# Substitutions in a minibinder against translation initiation factor IF-1

The target is translation initiation factor IF-1 from the Parcubacteria group: MNKEENKKTGVIIEALPSLSFKVKLEEGSEVIAHLAGKLRINRIKVMPGDKVLVELSPYDNHRGRIVYRLK

The starting design is a minibinder of 75 residues: GPSLVDGARRLLREARPYPVDRPRRRMERELRRLVREQRRVRGSSAAARDRVEQALHVLYYDSKDLLEGARAAAQ

Co-folded model of the target and the binder:
């Protein structure tokens, strides 16, 4: 994985089961993203309205993981 | 396609030389379970199929983090 490629900024619009979230990307598309393990370990919480960085899946452009909370 | 499951399998195989046996074996078991579940839900609702696909993506990223962490610790 290229750590700087396939990362997009977005805003969380809905919390979903199993630590998953619907995120509206700045480009306008929506993705389902789960909270990355490193954020869970560091006890970072996210909620609707938060600006986040999402790493998109190389297998499905409608899925990803939240890797950073931007505010 | 089959590349998500194959990707997770390869990451876990590449983790074999490192002293991460317990989490690796746990993830291998979970991958086998999810592959069985993926087959079971092929004729089911889109929601059921999406839940399994999401779990596979989470496992793929966990496997990737396991391997990357193991490699970093070995340096």

The site spans strands of the target that carry His34, Glu55, Arg63 and Arg65, and a loop running from Ser57 to Asp60. The binder lays its third helix across this surface, while its first helix reaches the target's Tyr59. The structures and outcomes described here are all computed predictions, untested by experiment.

Each mutant is made from the best design so far, called the working design, and compared with it. All substitutions are in the binder.

## Tyrosine 60 to phenylalanine

This substitution is predicted to leave the binder about as potent at binding the target as before. In helix 3, Tyr60 rests against the target's Tyr59. Phenylalanine keeps that contact and also meets the target's Pro58, so the hydroxyl appears dispensable. With no clear gain, tyrosine stays.

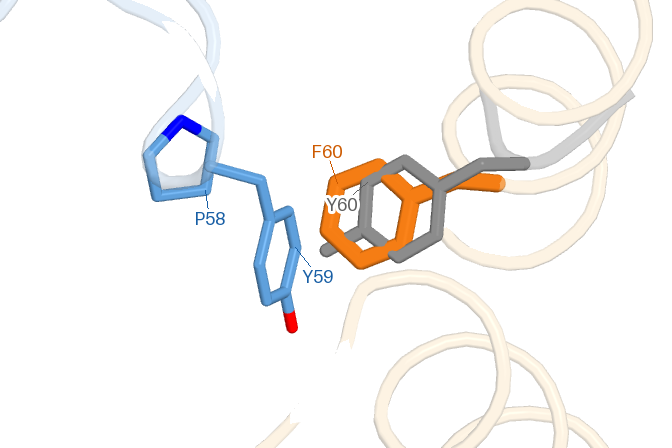
Binder tyrosine 60 (gray) to phenylalanine (orange), with target Pro58 and Tyr59 (blue). These views use one predicted model apiece and draw its polar contacts as dashes; the text counts only contacts that most of the models share.

## Tyrosine 60 to aspartate

Against the working design, the aspartate mutant is weaker in predicted binding. It cannot be placed reliably on the target, so its contacts are unknown. A short, charged side chain is probably a poor replacement for the ring that lay against the target's Tyr59.

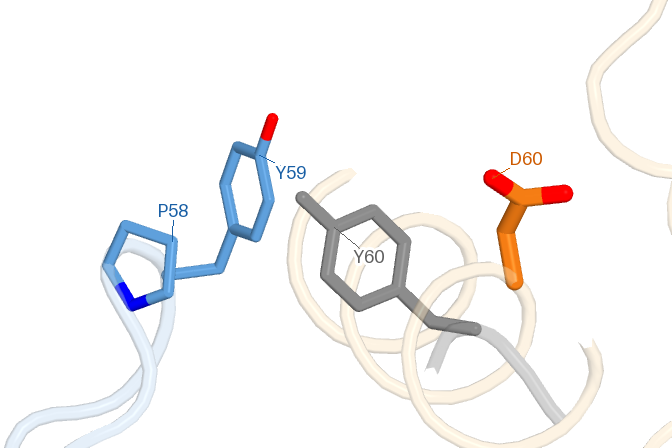
Tyrosine 60 to aspartate, with target Pro58 and Tyr59.

## Glutamine 54 to tryptophan

Taken alone, tryptophan at position 54 may well loosen binding, according to the prediction. Gln54, in helix 3, forms a hydrogen bond with the target's Arg63. The mutant's arrangement is uncertain, but losing that bond, adding a bulky ring, or both could account for the result.

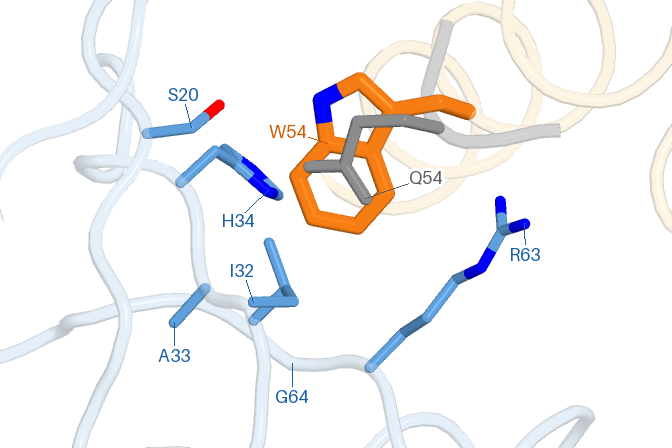
Glutamine 54 to tryptophan, with target residues including Ile32, His34 and Arg63.

## Serine 3 to phenylalanine

Phenylalanine here is predicted to render the binder less potent. Ser3 lies in the loop before helix 1 and only grazes the target's Tyr59. The mutant has no dependable modelled placement, and so faint an original contact does not explain the loss.

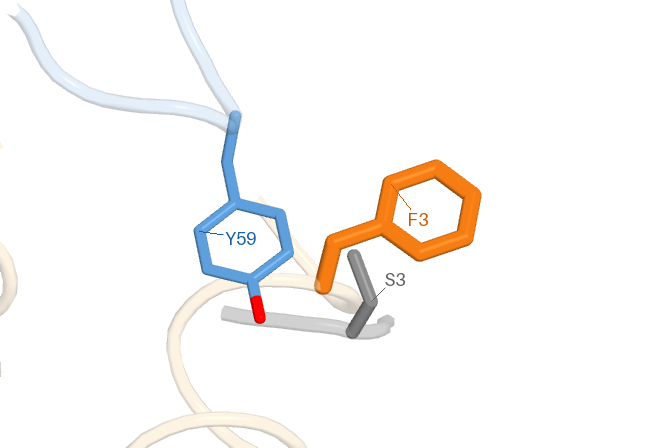
Serine 3 to phenylalanine, with target Tyr59.

## Leucine 4 to tryptophan and aspartate 65 to glutamate

Compared with the working design, this double mutant has weaker computed binding. Leu4 in helix 1 sits against the target's Tyr59, and Asp65 in helix 3 forms a salt bridge with the target's Arg65. Both replacements are larger and might disturb the fit, but neither can be located with confidence or blamed separately.

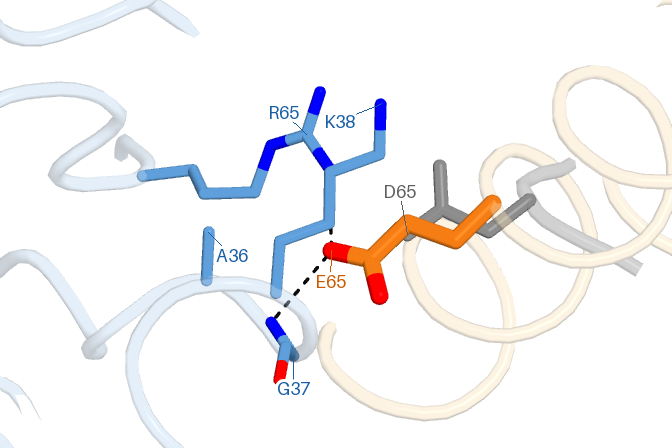
Aspartate 65 to glutamate, with target Ala36, Gly37, Lys38 and Arg65.

## Tyrosine 60 to tryptophan

On its own, this substitution may well make binding far tighter, the prediction indicates. Where tyrosine met the target's Tyr59, tryptophan lies against Pro58 as well. Phenylalanine reaches the same residues without a clear benefit, so the gain plausibly comes from the broader indole ring covering them more fully. The binder's Tyr61 loses its hydrogen bond to the backbone of target Leu56, yet this mutant becomes the working design.

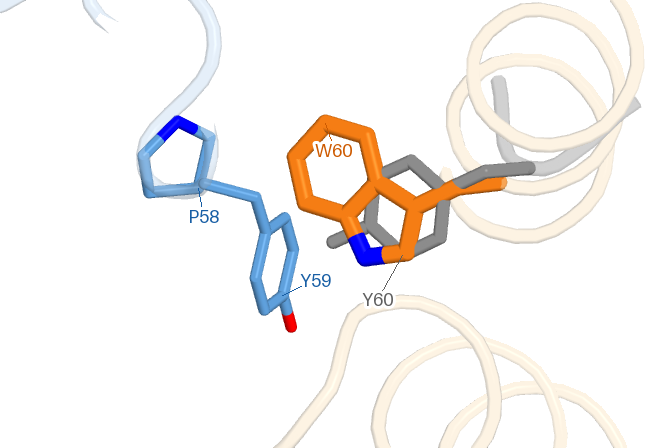
Tyrosine 60 to tryptophan, with target Pro58 and Tyr59.

## Leucine 4 to valine

Valine renders the binder more potent in predicted binding. Both side chains pack against the target's Tyr59, so the contacts alone do not explain the gain. The shorter valine may fit more comfortably beside a ring that also meets the binder's Trp60. Val4 is carried forward.

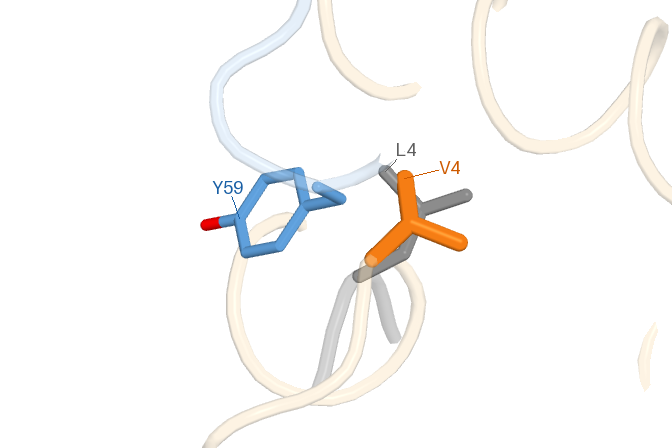
Leucine 4 to valine, with target Tyr59.

## Lysine 64 to glutamate

Relative to the working design, this charge reversal gives weaker modelled binding. Lys64, in helix 3, pairs with the target's Glu55, although it also lies near the positive target Arg65. Glutamate pairs instead with the target's Lys3 and brings negative charge close to Glu55. The new salt bridge apparently fails to repay that cost.

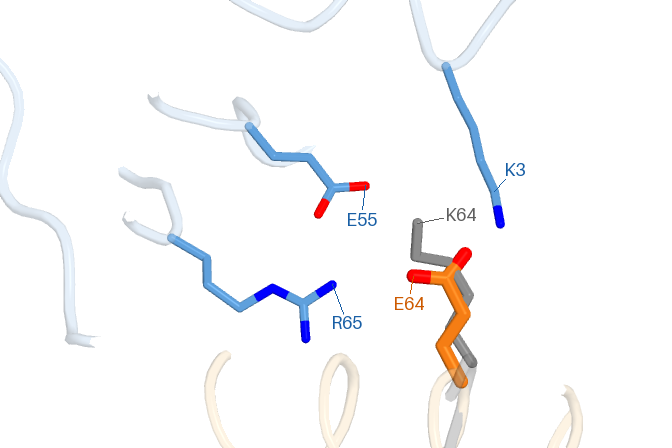
Lysine 64 to glutamate, with target Lys3, Glu55 and Arg65.

## Histidine 57 to tyrosine

By prediction, this single mutant may well bind far less tightly than the working design. His57, in helix 3, hydrogen bonds to the target's Ser57 and leans on its Arg63. Tyrosine packs against target Ser57, Tyr59, Asp60 and Arg63 but lacks the hydrogen bond. The position seems to need a compact ring with a well-placed polar atom.

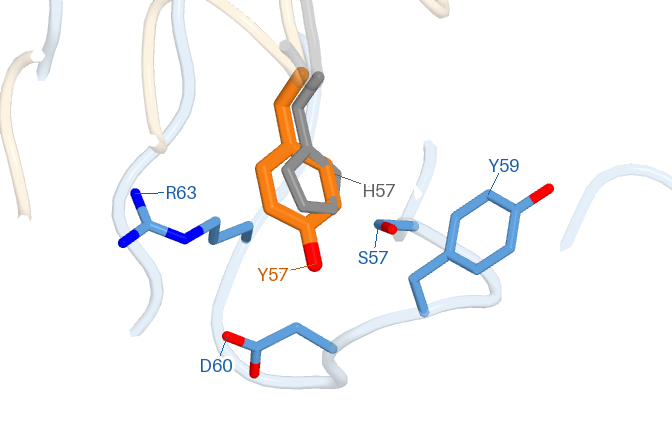
Histidine 57 to tyrosine, with target Ser57, Tyr59, Asp60 and Arg63.

## Aspartate 50 to leucine and tyrosine 61 to methionine

Together, these helix 3 substitutions are predicted to render the binder far less potent. Asp50 forms a salt bridge with the target's Arg63. In the working design, Tyr61 nestles among target His34, Glu55, Gly64 and Arg65 and hydrogen bonds to the backbone of Glu55 and Ser57. The mutant's placement is unreliable, and the lost charge, the lost ring or both may be responsible.

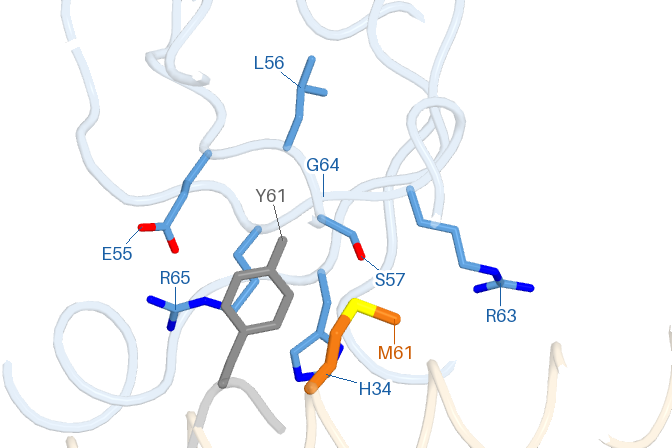
Tyrosine 61 to methionine, with target residues including His34, Glu55, Gly64 and Arg65.

## Valine 58 to serine

Set against the working design, the serine mutant is expected to bind more weakly. Val58, in helix 3, packs against the target's His34, which the smaller, polar serine scarcely reaches. Lost nonpolar contact is the likely cause.

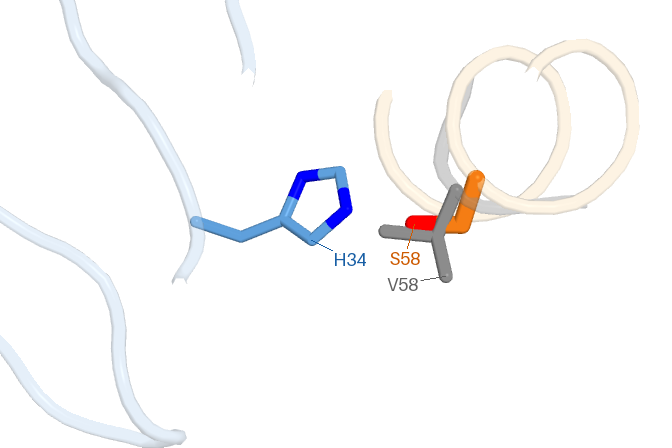
Valine 58 to serine, with target His34.

## Serine 3 to asparagine

Taken alone, asparagine may well leave predicted binding about as tight as before. Like serine, it only brushes the target's Tyr59, suggesting that modest polar side chains are tolerated in this loop. The working design keeps serine.

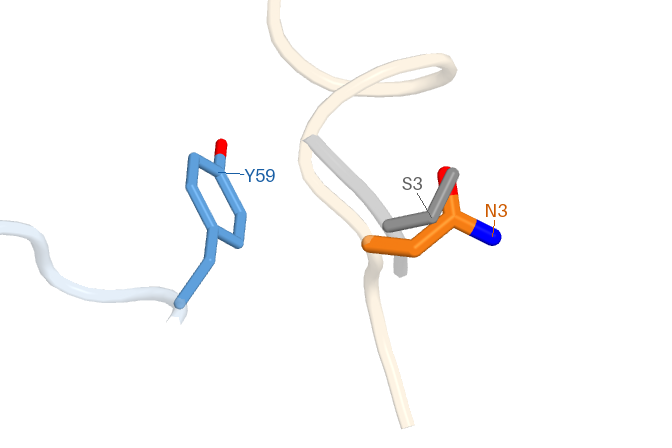
Serine 3 to asparagine, with target Tyr59.

## Glutamate 53 to arginine and glutamine 54 to methionine

This pair in helix 3 renders the binder less potent in computed binding. In the working design, Glu53 makes only light contact with the target's Arg63. Arginine gains a salt bridge to target Asp60 but puts positive charge beside Arg63. Methionine gives up Gln54's hydrogen bond to that same arginine for glancing contacts with target Ser20, Ile32, His34 and Arg63. Either substitution could account for the loss.

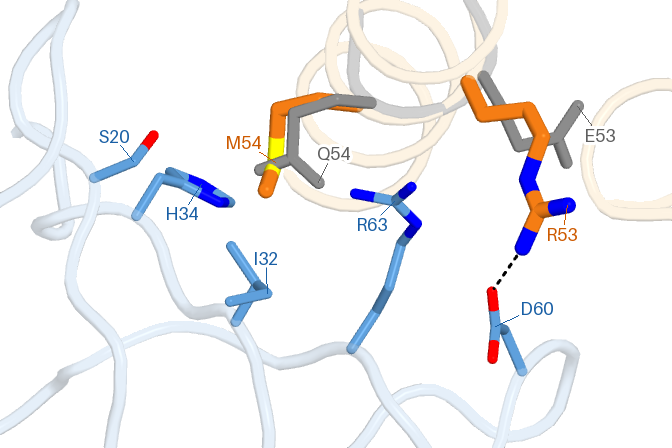
Glutamate 53 to arginine and glutamine 54 to methionine, with target Ser20, Ile32, His34, Asp60 and Arg63.

## Aspartate 65 to leucine

Beside the working design, the leucine mutant is far weaker in predicted binding. The salt bridge to the target's Arg65 disappears, and leucine finds no lasting contact. The binder's Lys64 is no longer close to that arginine, but any relief of repulsion seems too small to compensate.

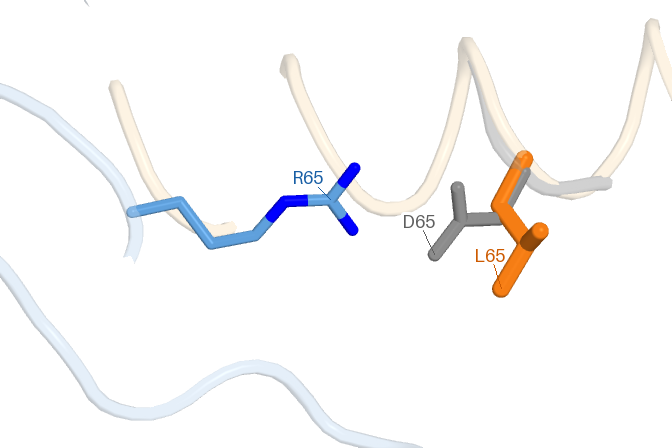
Aspartate 65 to leucine, with target Arg65.

## Serine 3 to threonine and tyrosine 61 to phenylalanine

The prediction suggests that this double mutant may well bind more tightly than the working design. Thr3, like serine, just skims the target's Tyr59. Phe61 lacks tyrosine's hydrogen bonds to the target backbone, but keeps its packing against target His34, Glu55, Gly64 and Arg65 and also rests on Ser57. The ring thus seems more important than the hydroxyl, although neither substitution can be credited alone. Both are carried forward.

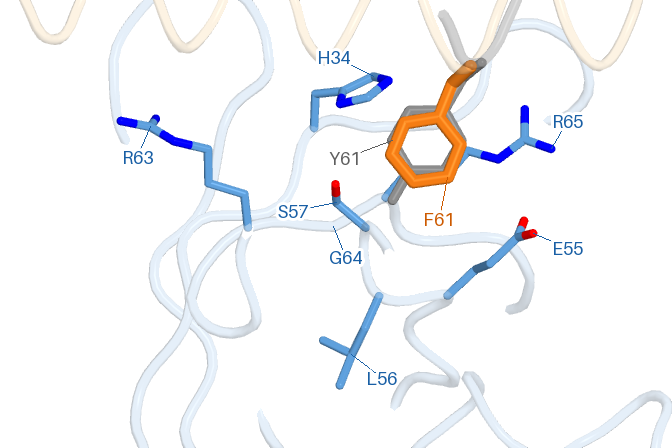
Tyrosine 61 to phenylalanine, with target residues including His34, Glu55, Ser57, Gly64 and Arg65.

## Aspartate 65 to phenylalanine

This substitution is predicted to render the binder far less potent. The ring hardly meets the target's Arg65, aspartate's salt bridge partner, and the binder's Lys64 again loses its proximity to that arginine. As with leucine, hydrophobic bulk appears unable to replace the charge pair.

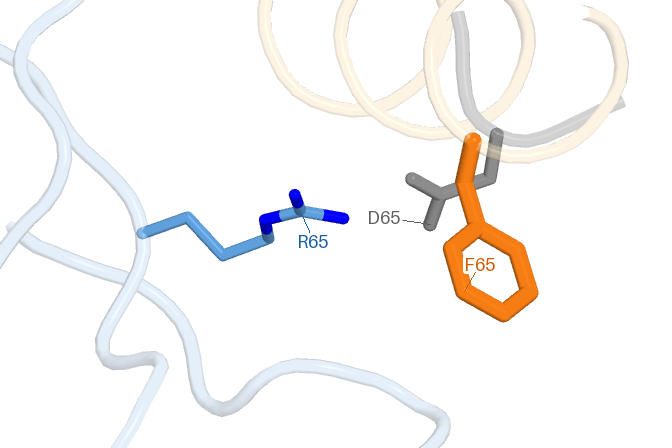
Aspartate 65 to phenylalanine, with target Arg65.

## Valine 58 to leucine

Compared with the working design, this mutant shows weaker modelled binding. Leucine packs against the target's His34 as valine does, but the binder's Phe61 loses its own contact with that histidine. The longer side chain may crowd its neighbor one helical turn away, and valine stays.

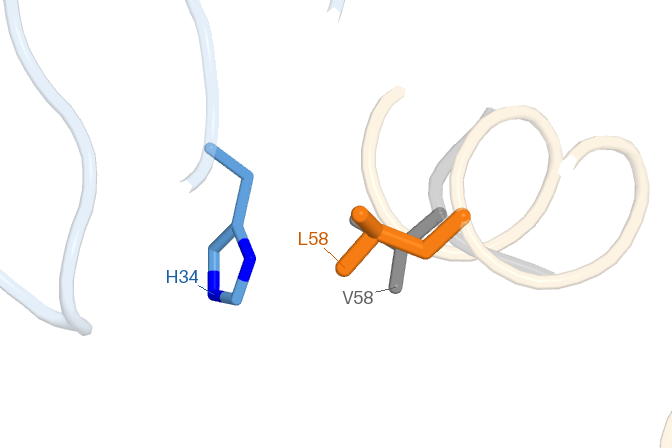
Valine 58 to leucine, with target His34.

## What the target asks of a binder

The best design of the series carries Thr3, Val4, Trp60 and Phe61. Its interface is modelled with confidence, and it is predicted to bind far better than the starting design.

Its sequence is: GPTVVDGARRLLREARPYPVDRPRRRMERELRRLVREQRRVRGSSAAARDRVEQALHVLWFDSKDLLEGARAAAQ

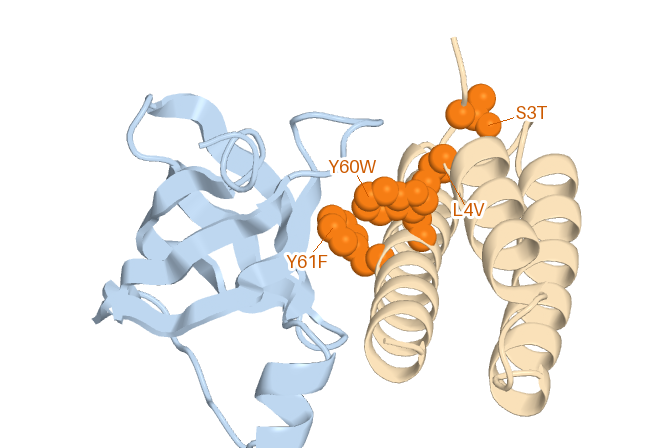
The final complex, with the target in pale blue, the binder in pale orange and the side chains that differ from the start as orange spheres.

At the target's loop, the predictions favor a broad tryptophan ring at binder position 60, covering Pro58 and Tyr59, and a compact valine at position 4 against Tyr59. Over the target's strands, they favor an aromatic ring at position 61 and valine at position 58, both meeting His34. Serine at 58 appears too small and leucine too large.

Around this packing, the predictions favor matched polar partners. Binder His57 hydrogen bonds to target Ser57, and binder Asp50 and Gln54 engage target Arg63. Binder Lys64 and Asp65 pair with target Glu55 and Arg65, respectively. Position 3 makes little contact and accepts small polar residues.

Among single substitutions, the predictions weigh most heavily against tyrosine at 57 and hydrophobic residues at 65. They also disfavor negative charge at 60 or 64 and large aromatic rings at 3 or 54.